# Substitutions in an antibody Fv against an anti-sigma factor antagonist

The target was the anti-sigma factor antagonist from Thermoleophilia: MALNVSSERRGDVLVLALTGELDIYTVPSFRETVDRLAKDEPGIMLDLEAVSLIDSSGLGALVSLANQVGERDGQLGLLCPQQSLRRVFEITGLRRAFTFGTTFDELTAAMDRTREGTSNPA

Starting Fv, with heavy (HC) and light (LC) chains each numbered sequentially: VH: EVKLVESGEGLVKPGGSLKLSCAASGFTFSSYDMSWVRQTPEKRLDWVAYIDDDGSETYYADTVKGRFTISRDNARNTLYLQMSSLKSEDTAMYYCTRFTTDRKFIGIDVWGTGTTVTVSS VL: DIVMTQSQKFMSTSVGDRVSVTCKASQNIAIFLAWYQQKSGQSPKVVIYSGSNRASGVPDRFTGSGSGTDFTLTISNVQSEDLAEYFCHQFNTLPRTFGGGTKLEIK

This is the structural model for those sequences.
Amino acid sequence: MALNVSSERRGDVLVLALTGELDIYTVPSFRETVDRLAKDEPGIMLDLEAVSLIDSSGLGALVSLANQVGERDGQLGLLCPQQSLRRVFEITGLRRAFTFGTTFDELTAAMDRTREGTSNPA
Amino acid sequence: EVKLVESGEGLVKPGGSLKLSCAASGFTFSSYDMSWVRQTPEKRLDWVAYIDDDGSETYYADTVKGRFTISRDNARNTLYLQMSSLKSEDTAMYYCTRFTTDRKFIGIDVWGTGTTVTVSS
Amino acid sequence: DIVMTQSQKFMSTSVGDRVSVTCKASQNIAIFLAWYQQKSGQSPKVVIYSGSNRASGVPDRFTGSGSGTDFTLTISNVQSEDLAEYFCHQFNTLPRTFGGGTKLEIK
Repeated sequence: MALNVSSERRGDVLVLALTGELDIYTVPSFRETVDRLAKDEPGIMLDLEAVSLIDSSGLGALVSLANQVGERDGQLGLLCPQQSLRRVFEITGLRRAFTFGTTFDELTAAMDRTREGTSNPA
Repeated sequence: EVKLVESGEGLVKPGGSLKLSCAASGFTFSSYDMSWVRQTPEKRLDWVAYIDDDGSETYYADTVKGRFTISRDNARNTLYLQMSSLKSEDTAMYYCTRFTTDRKFIGIDVWGTGTTVTVSS
Repeated sequence: DIVMTQSQKFMSTSVGDRVSVTCKASQNIAIFLAWYQQKSGQSPKVVIYSGSNRASGVPDRFTGSGSGTDFTLTISNVQSEDLAEYFCHQFNTLPRTFGGGTKLEIK
């Protein structure tokens, strides 16, 4: 049960690529790492392609992170190409709580629409 | 003003059928996941069924699976519950409910006024 | 199924007091619990969303706390209009389930 986090800047967005499991055992180190790497970032993208499991505690950590980022007027996007992992969000009713994309370009476009904060968000 | 108003209340015999409707107004209905929740005469709240915003995903409590069908008509802002093979334990007040779309405020944020279904011989 | 237990079925209190309504989940549900108030003859209404966020129009004397399996709704400076039944509700896992309710009486 391990989680590795690597970072890469792509344009105005910090990409955090996760590998392994996001669960009750890895959430504390996930929070610490995100706090260290992305504390003041206006745009964060979590790349979940290599994530094999997200449990209830993992989902809770993602909600908490989205709220923290939103409080500083930032954006959080989830790059989630795996259908099996997206189903975890659908089952819990959290699909609409996050901005998703299956490719980097799709997610970037979705984050741009949300970030505009316009009178007509889709 | 956000409103959910159920209709279709009735007294039916065991094995009978009934269709409930829920009229939604004051919000963009097609943007929200919806559910039916019932309250038994003993005041117990039971989740019944769930449908996502475009109607492509549905989920049912085991006690109603195969007997009830949740559906929606987004053009008419209406949620439905088709009930068949009704049993006495289905007797309850049925609520139409809206689930939030906000990451800070997750849960059921709007309940309808309720409609009564009574199943008795 | 996740069983939500509200061990106190009835609670009696006085105006101005502090009361705590508890809810225990049979397994970890993280933050995915909300609290509902139902007054006699009315539909339930949300008081506390998941993550302990207070619903719009709910007095700040209502606070939610806890995560994982143990959750508490605290009402400080209780008022006569707080006479109601209170339900917890989890939506972490299907089927979504409710607690049995706690009826608050004001003496």

All structures and binding effects described here were computed rather than measured.

## Variant 1

With LC alanine 30 changed to leucine, the Fv was predicted to bind more weakly. Alanine had rested against target Ser56. Leucine may have been too bulky there, but the variant could not be placed reliably, so that remained a guess. The starting design stayed as the template, the best design so far.

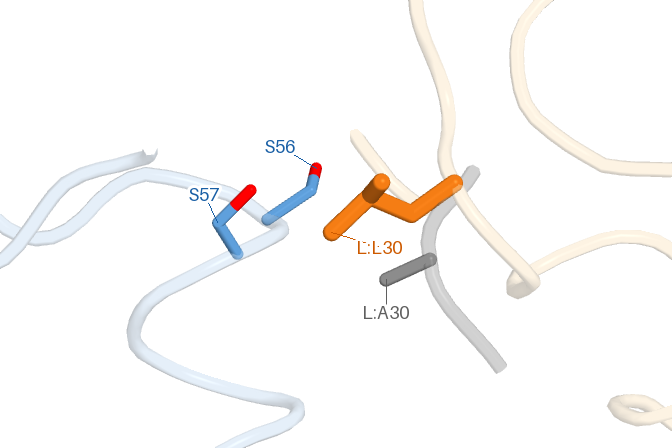
LC alanine 30 to leucine near target Ser56 and Ser57, with the old side chain gray, the new one orange and target residues blue. Here and below, any dashes link polar atoms that lie close in one sampled model; only those that persist from model to model count as bonds in the text.

## Variant 2

Changing HC aspartate 33 to tyrosine was expected to enhance affinity. Aspartate had formed a salt bridge with target Arg96; tyrosine instead hydrogen-bonded to target Glu90 and lay against Glu90 and Gly93. A ring offering both packing and a hydroxyl apparently outweighed the charge pair. This became the template.

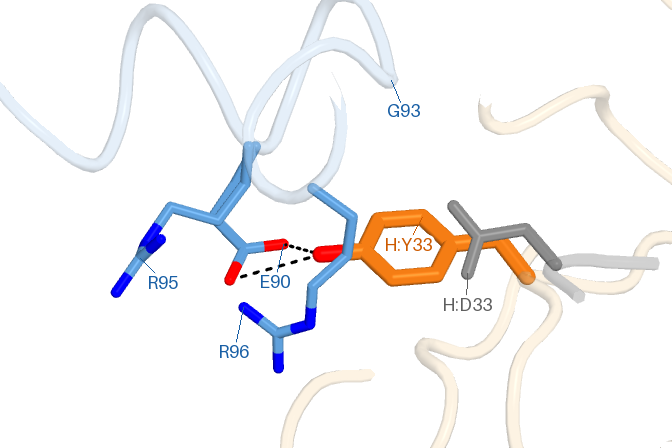
HC aspartate 33 to tyrosine, with target Glu90, Gly93, Arg95 and Arg96.

## Variant 3

HC isoleucine 106 to leucine, paired with LC leucine 94 to isoleucine, was superior by the score, and both were kept. HC Leu106 retained target Leu94 but lost Val63, while LC Ile94 still met target Ile91. Elsewhere, HC Thr101 and Lys104 gained contact with target Arg96 and Asn67, respectively. These isomer swaps perhaps improved the fit, though neither could be credited alone.

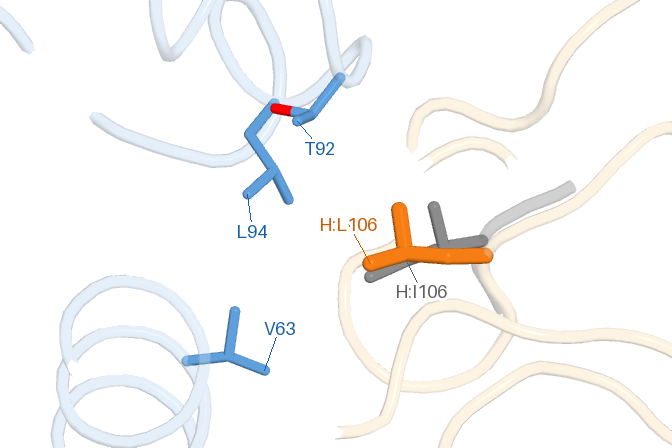
HC isoleucine 106 to leucine, with target Val63, Thr92 and Leu94.

## Variant 4

Combining HC aspartate 52 to tyrosine, HC lysine 104 to asparagine and LC isoleucine 31 to valine was expected to reduce affinity. HC Tyr52 replaced a like-charge encounter with target Glu90 with a hydrogen bond. However, HC Asn104, though bonded to target Asn67, gave up lysine's salt bridge to Glu71, and the shorter LC Val31 lost hold of target Gly60 and Val63. Those losses plausibly dominated, and the template stood.

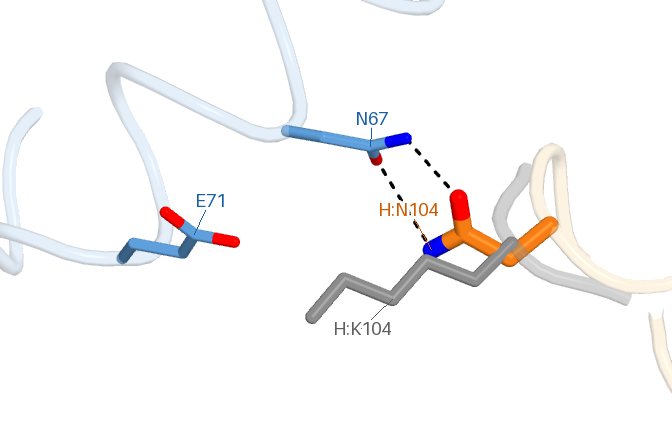
HC lysine 104 to asparagine, with target Asn67 and Glu71.

## Variant 5

The variant carrying HC glutamate 57 to leucine and LC isoleucine 31 to tyrosine was expected to be a weaker binder and was dropped. HC Leu57 touched target Glu90 but could not keep glutamate's salt bridge to target Arg87. LC Tyr31 covered target Gly60 and Val63, as isoleucine had. The missing charge pair was the more visible suspect, although tyrosine's bulk could also have mattered.

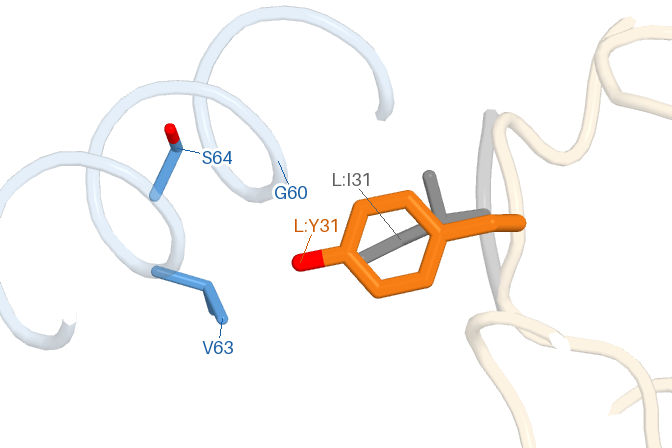
LC isoleucine 31 to tyrosine, with target Gly60, Val63 and Ser64.

## Variant 6

HC tyrosine 50 to asparagine plus HC leucine 106 to tryptophan was inferior by the score. Tryptophan spread across target Thr92, Gly93 and Leu94 and hydrogen-bonded to the Thr92 backbone. Meanwhile, HC Asn50 lost tyrosine's bond to the target Gly93 backbone, and LC Ile31 slipped off target Val63. The larger ring's added contacts apparently did not compensate, and neither substitution was kept.

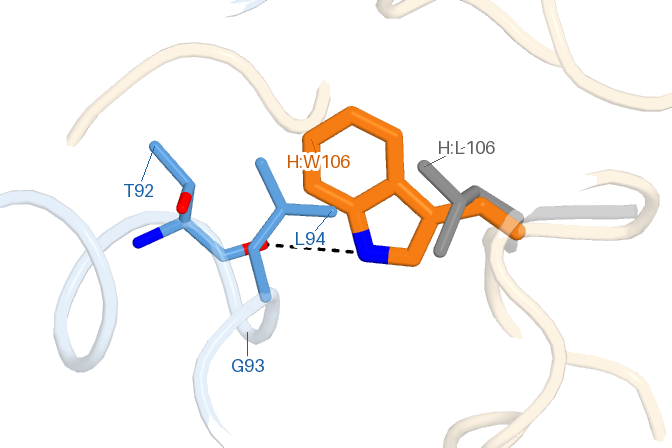
HC leucine 106 to tryptophan, with target Thr92, Gly93 and Leu94.

## Variant 7

With HC aspartate 52 to asparagine, HC arginine 103 to leucine and LC alanine 30 to serine, the Fv was predicted to bind more tightly and became the template. Neutral HC Asn52 hydrogen-bonded to target Glu90, where aspartate had presented a like charge. HC Leu103 traded arginine's contacts with target Ala66 for the hydrophobic patch of Val63, Ala97 and Phe98. LC Ser30 added a bond to the target Ser56 backbone.

Target Arg95 also gained a hydrogen bond with HC Tyr33 and a salt bridge with HC Asp53, although HC Lys104 left target Asn67. Any of the three substitutions could have contributed.

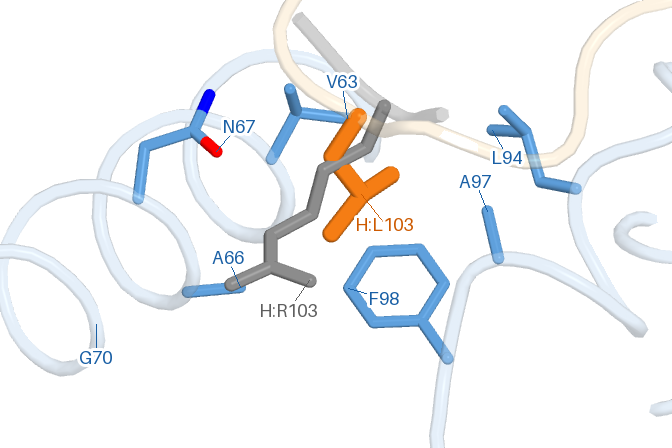
HC arginine 103 to leucine, with target Val63, Ala66, Asn67, Ala97 and Phe98.

## Variant 8

Changing LC arginine 96 to histidine left predicted affinity about the same, so the template was retained. Arginine had hydrogen-bonded to the backbone of target Ile91 and Thr92, whereas histidine reached only Ile91. A new bond from HC Tyr50 to the target Glu90 backbone may have offset the loss.

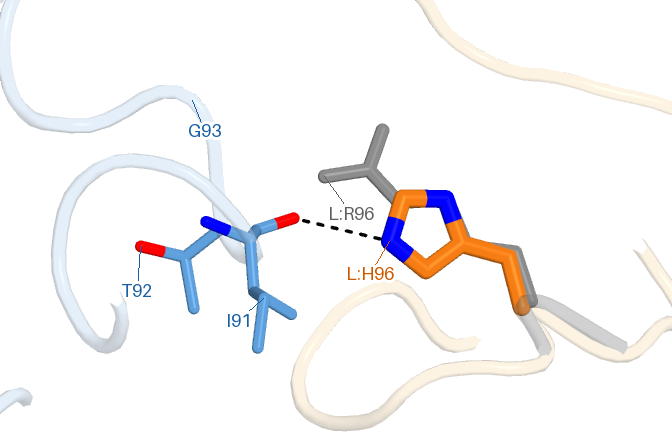
LC arginine 96 to histidine, with target Ile91, Thr92 and Gly93.

## Variant 9

Together, HC serine 30 to methionine, LC phenylalanine 32 to serine and LC arginine 96 to histidine were expected to reduce affinity sharply and were discarded. LC Phe32 had covered target Leu59, Gly60, Val63 and Leu94; serine held none of them, and LC Ile31 also lost target Val63. The histidine had been tolerated alone, and HC Ser30 had only grazed target Arg96, making the missing ring the likeliest cause.

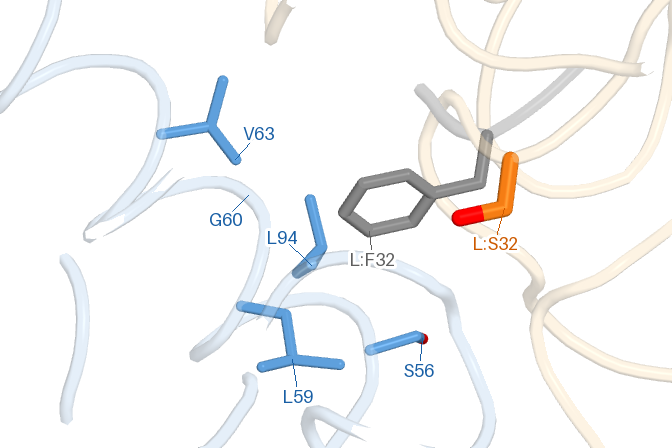
LC phenylalanine 32 to serine, with target Leu59, Gly60, Val63 and Leu94.

## Variant 10

LC threonine 93 to serine was roughly level with the template by the score and was not adopted. Threonine had only brushed target Ile91, and serine made no lasting contact, suggesting that the lost methyl group mattered little.

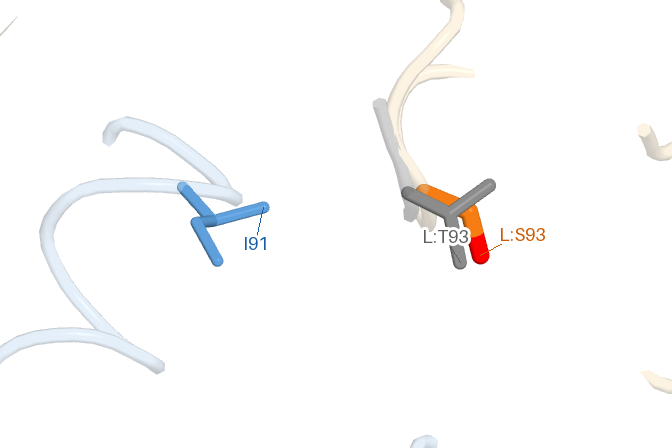
LC threonine 93 to serine beside target Ile91.

## Variant 11

After HC serine 31 to aspartate and LC asparagine 92 to serine, the Fv was expected to be a stronger binder, and both were carried forward. HC Ser31 had hydrogen-bonded to target Arg96; aspartate settled against it and formed a salt bridge. LC position 92 remained at the fringe of target Ser56 and Thr92, so the new charge pair was the more plausible explanation, though it was not tested alone.

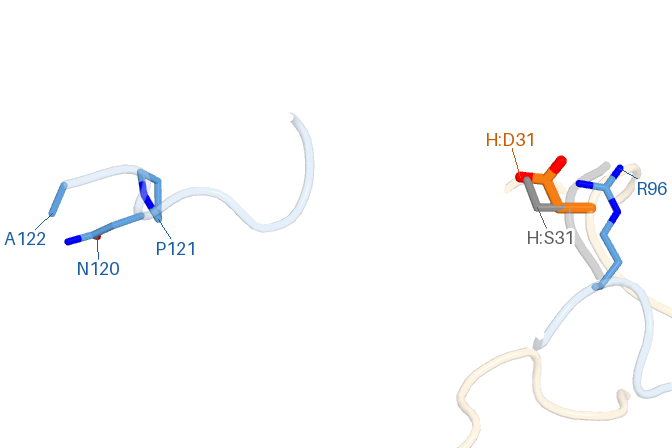
HC serine 31 to aspartate, with target Arg96, Asn120, Pro121 and Ala122.

## Variant 12

A variant with HC tyrosine 59 to phenylalanine, HC phenylalanine 99 to isoleucine and HC leucine 103 to aspartate was predicted to bind far more weakly. HC Phe59 kept target Ile91 and added Glu90, but HC Ile99 lost target Gly93. HC Asp103 retained only Ala97 of the target's hydrophobic patch, and LC Ile31 lost target Val63. Reduced packing and a charge beside nonpolar surface probably both cost. The template was unchanged.

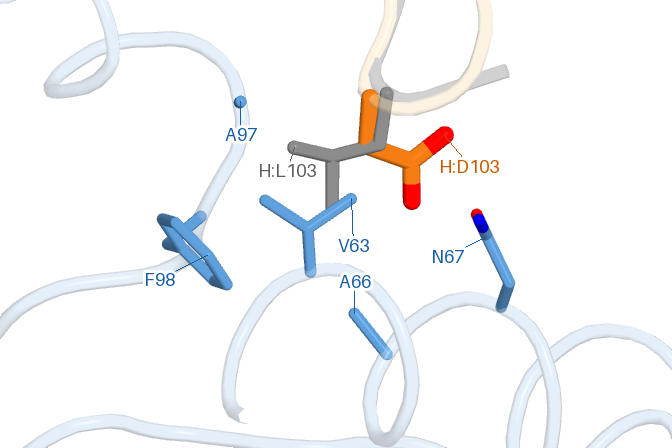
HC leucine 103 to aspartate, with target Val63, Ala97 and Phe98.

## Variant 13

HC glutamate 57 to aspartate, HC leucine 103 to isoleucine and LC serine 30 to alanine were jointly expected to leave affinity about unchanged, and none was kept. HC Ile103 covered the same patch as leucine, and LC Ala30 still met target Ser56. Yet HC Asp57 lost the bridge to target Arg87 and sat near the like-charged Glu90, while LC Asn28 lost its bonds to target Ser56. The contacts did not explain why these losses were tolerated.

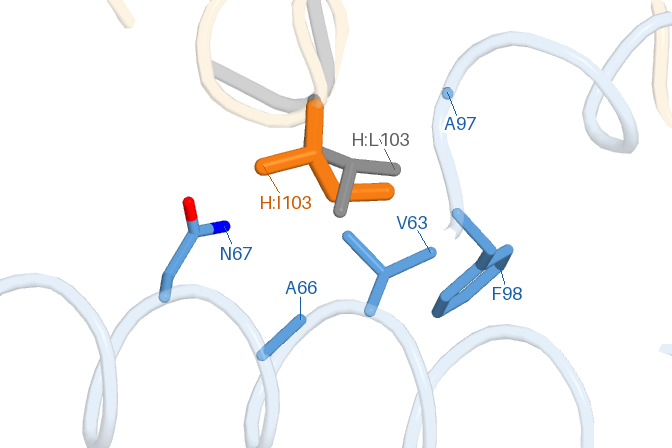
HC leucine 103 to isoleucine, with target Val63, Ala97 and Phe98.

## Variant 14

The combination of HC aspartate 53 to asparagine, HC tyrosine 59 to glutamine and LC phenylalanine 32 to aspartate was far inferior by the score and was set aside. No dependable arrangement of the complex emerged, leaving only the old contacts as clues. HC Asp53 had paired with target Arg95 and Arg96, HC Tyr59 had leaned on target Ile91, and LC Phe32 had covered a largely nonpolar surface. Removing a charge and two rings probably undermined several anchors at once.

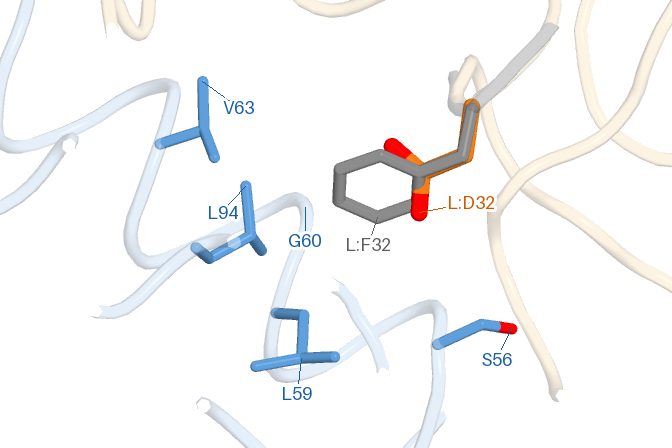
LC phenylalanine 32 to aspartate, overlaid on the template's pose, with target Leu59, Gly60, Val63 and Leu94.

## Variant 15

With HC tyrosine 59 to lysine and LC isoleucine 29 to glutamine, the Fv was expected to be a weaker binder, so the template stayed. HC Lys59 gave up target Ile91 and put a positive charge near target Arg87, a likely source of repulsion. LC position 29 hardly met target Ser56 either way. HC Tyr50 and Phe99 also lost target Gly93, and LC Asn28 lost a bond to target Ser56.

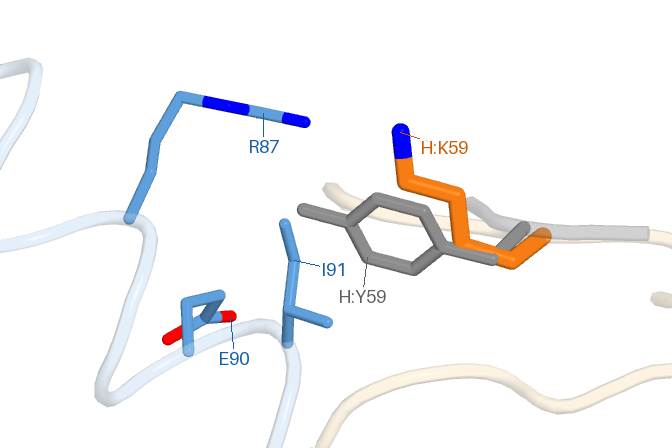
HC tyrosine 59 to lysine, with target Arg87, Glu90 and Ile91.

## The resulting design and what the target wants

The best design was variant 11, predicted to bind far more tightly than the start, with a confidently modelled interface: VH: EVKLVESGEGLVKPGGSLKLSCAASGFTFSDYYMSWVRQTPEKRLDWVAYINDDGSETYYADTVKGRFTISRDNARNTLYLQMSSLKSEDTAMYYCTRFTTDLKFLGIDVWGTGTTVTVSS VL: DIVMTQSQKFMSTSVGDRVSVTCKASQNISIFLAWYQQKSGQSPKVVIYSGSNRASGVPDRFTGSGSGTDFTLTISNVQSEDLAEYFCHQFSTIPRTFGGGTKLEIK

Its substitutions had introduced HC Asp31, Tyr33, Asn52, Leu103 and Leu106, and LC Ser30, Ser92 and Ile94.

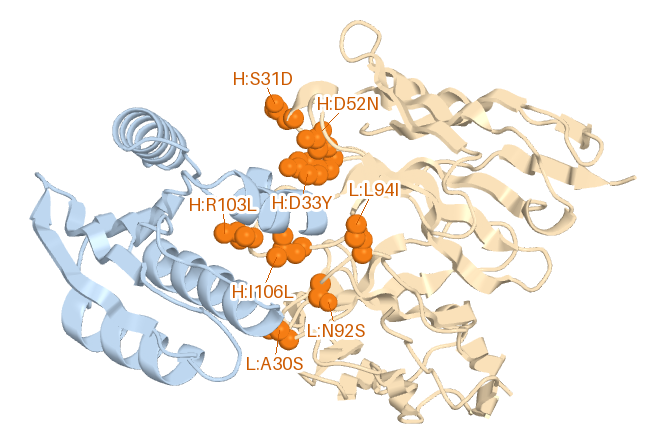
The final complex, with the target pale blue, the binder pale orange and side chains that differ from the start as orange spheres.

The predictions favored hydrophobic cover for the target's helical surface at Leu59, Val63, Leu94 and Ala97, and for neighboring Phe98. That meant an aromatic ring at LC 32, isoleucine at LC 31, leucine at HC 106, and leucine or isoleucine at HC 103. HC Tyr59 and LC Ile94 covered target Ile91, while HC Tyr50 and Phe99 held target Gly93.

Around the charged residues, they favored complementary partners: aspartates at HC 31 and 53 for target Arg96 and Arg95, and neutral hydrogen-bond donors, HC Tyr33 and Asn52, for target Glu90. Only the gain from HC Tyr33 was isolated. HC Glu57 paired with target Arg87, although that bridge appeared dispensable in one combination.

The predictions argued against leucine at LC 30, where alanine and serine both fitted. On the less direct evidence of combined substitutions, they also disfavored small polar or acidic residues at LC 32, an acid at HC 103, and a positive charge at HC 59 beside target Arg87.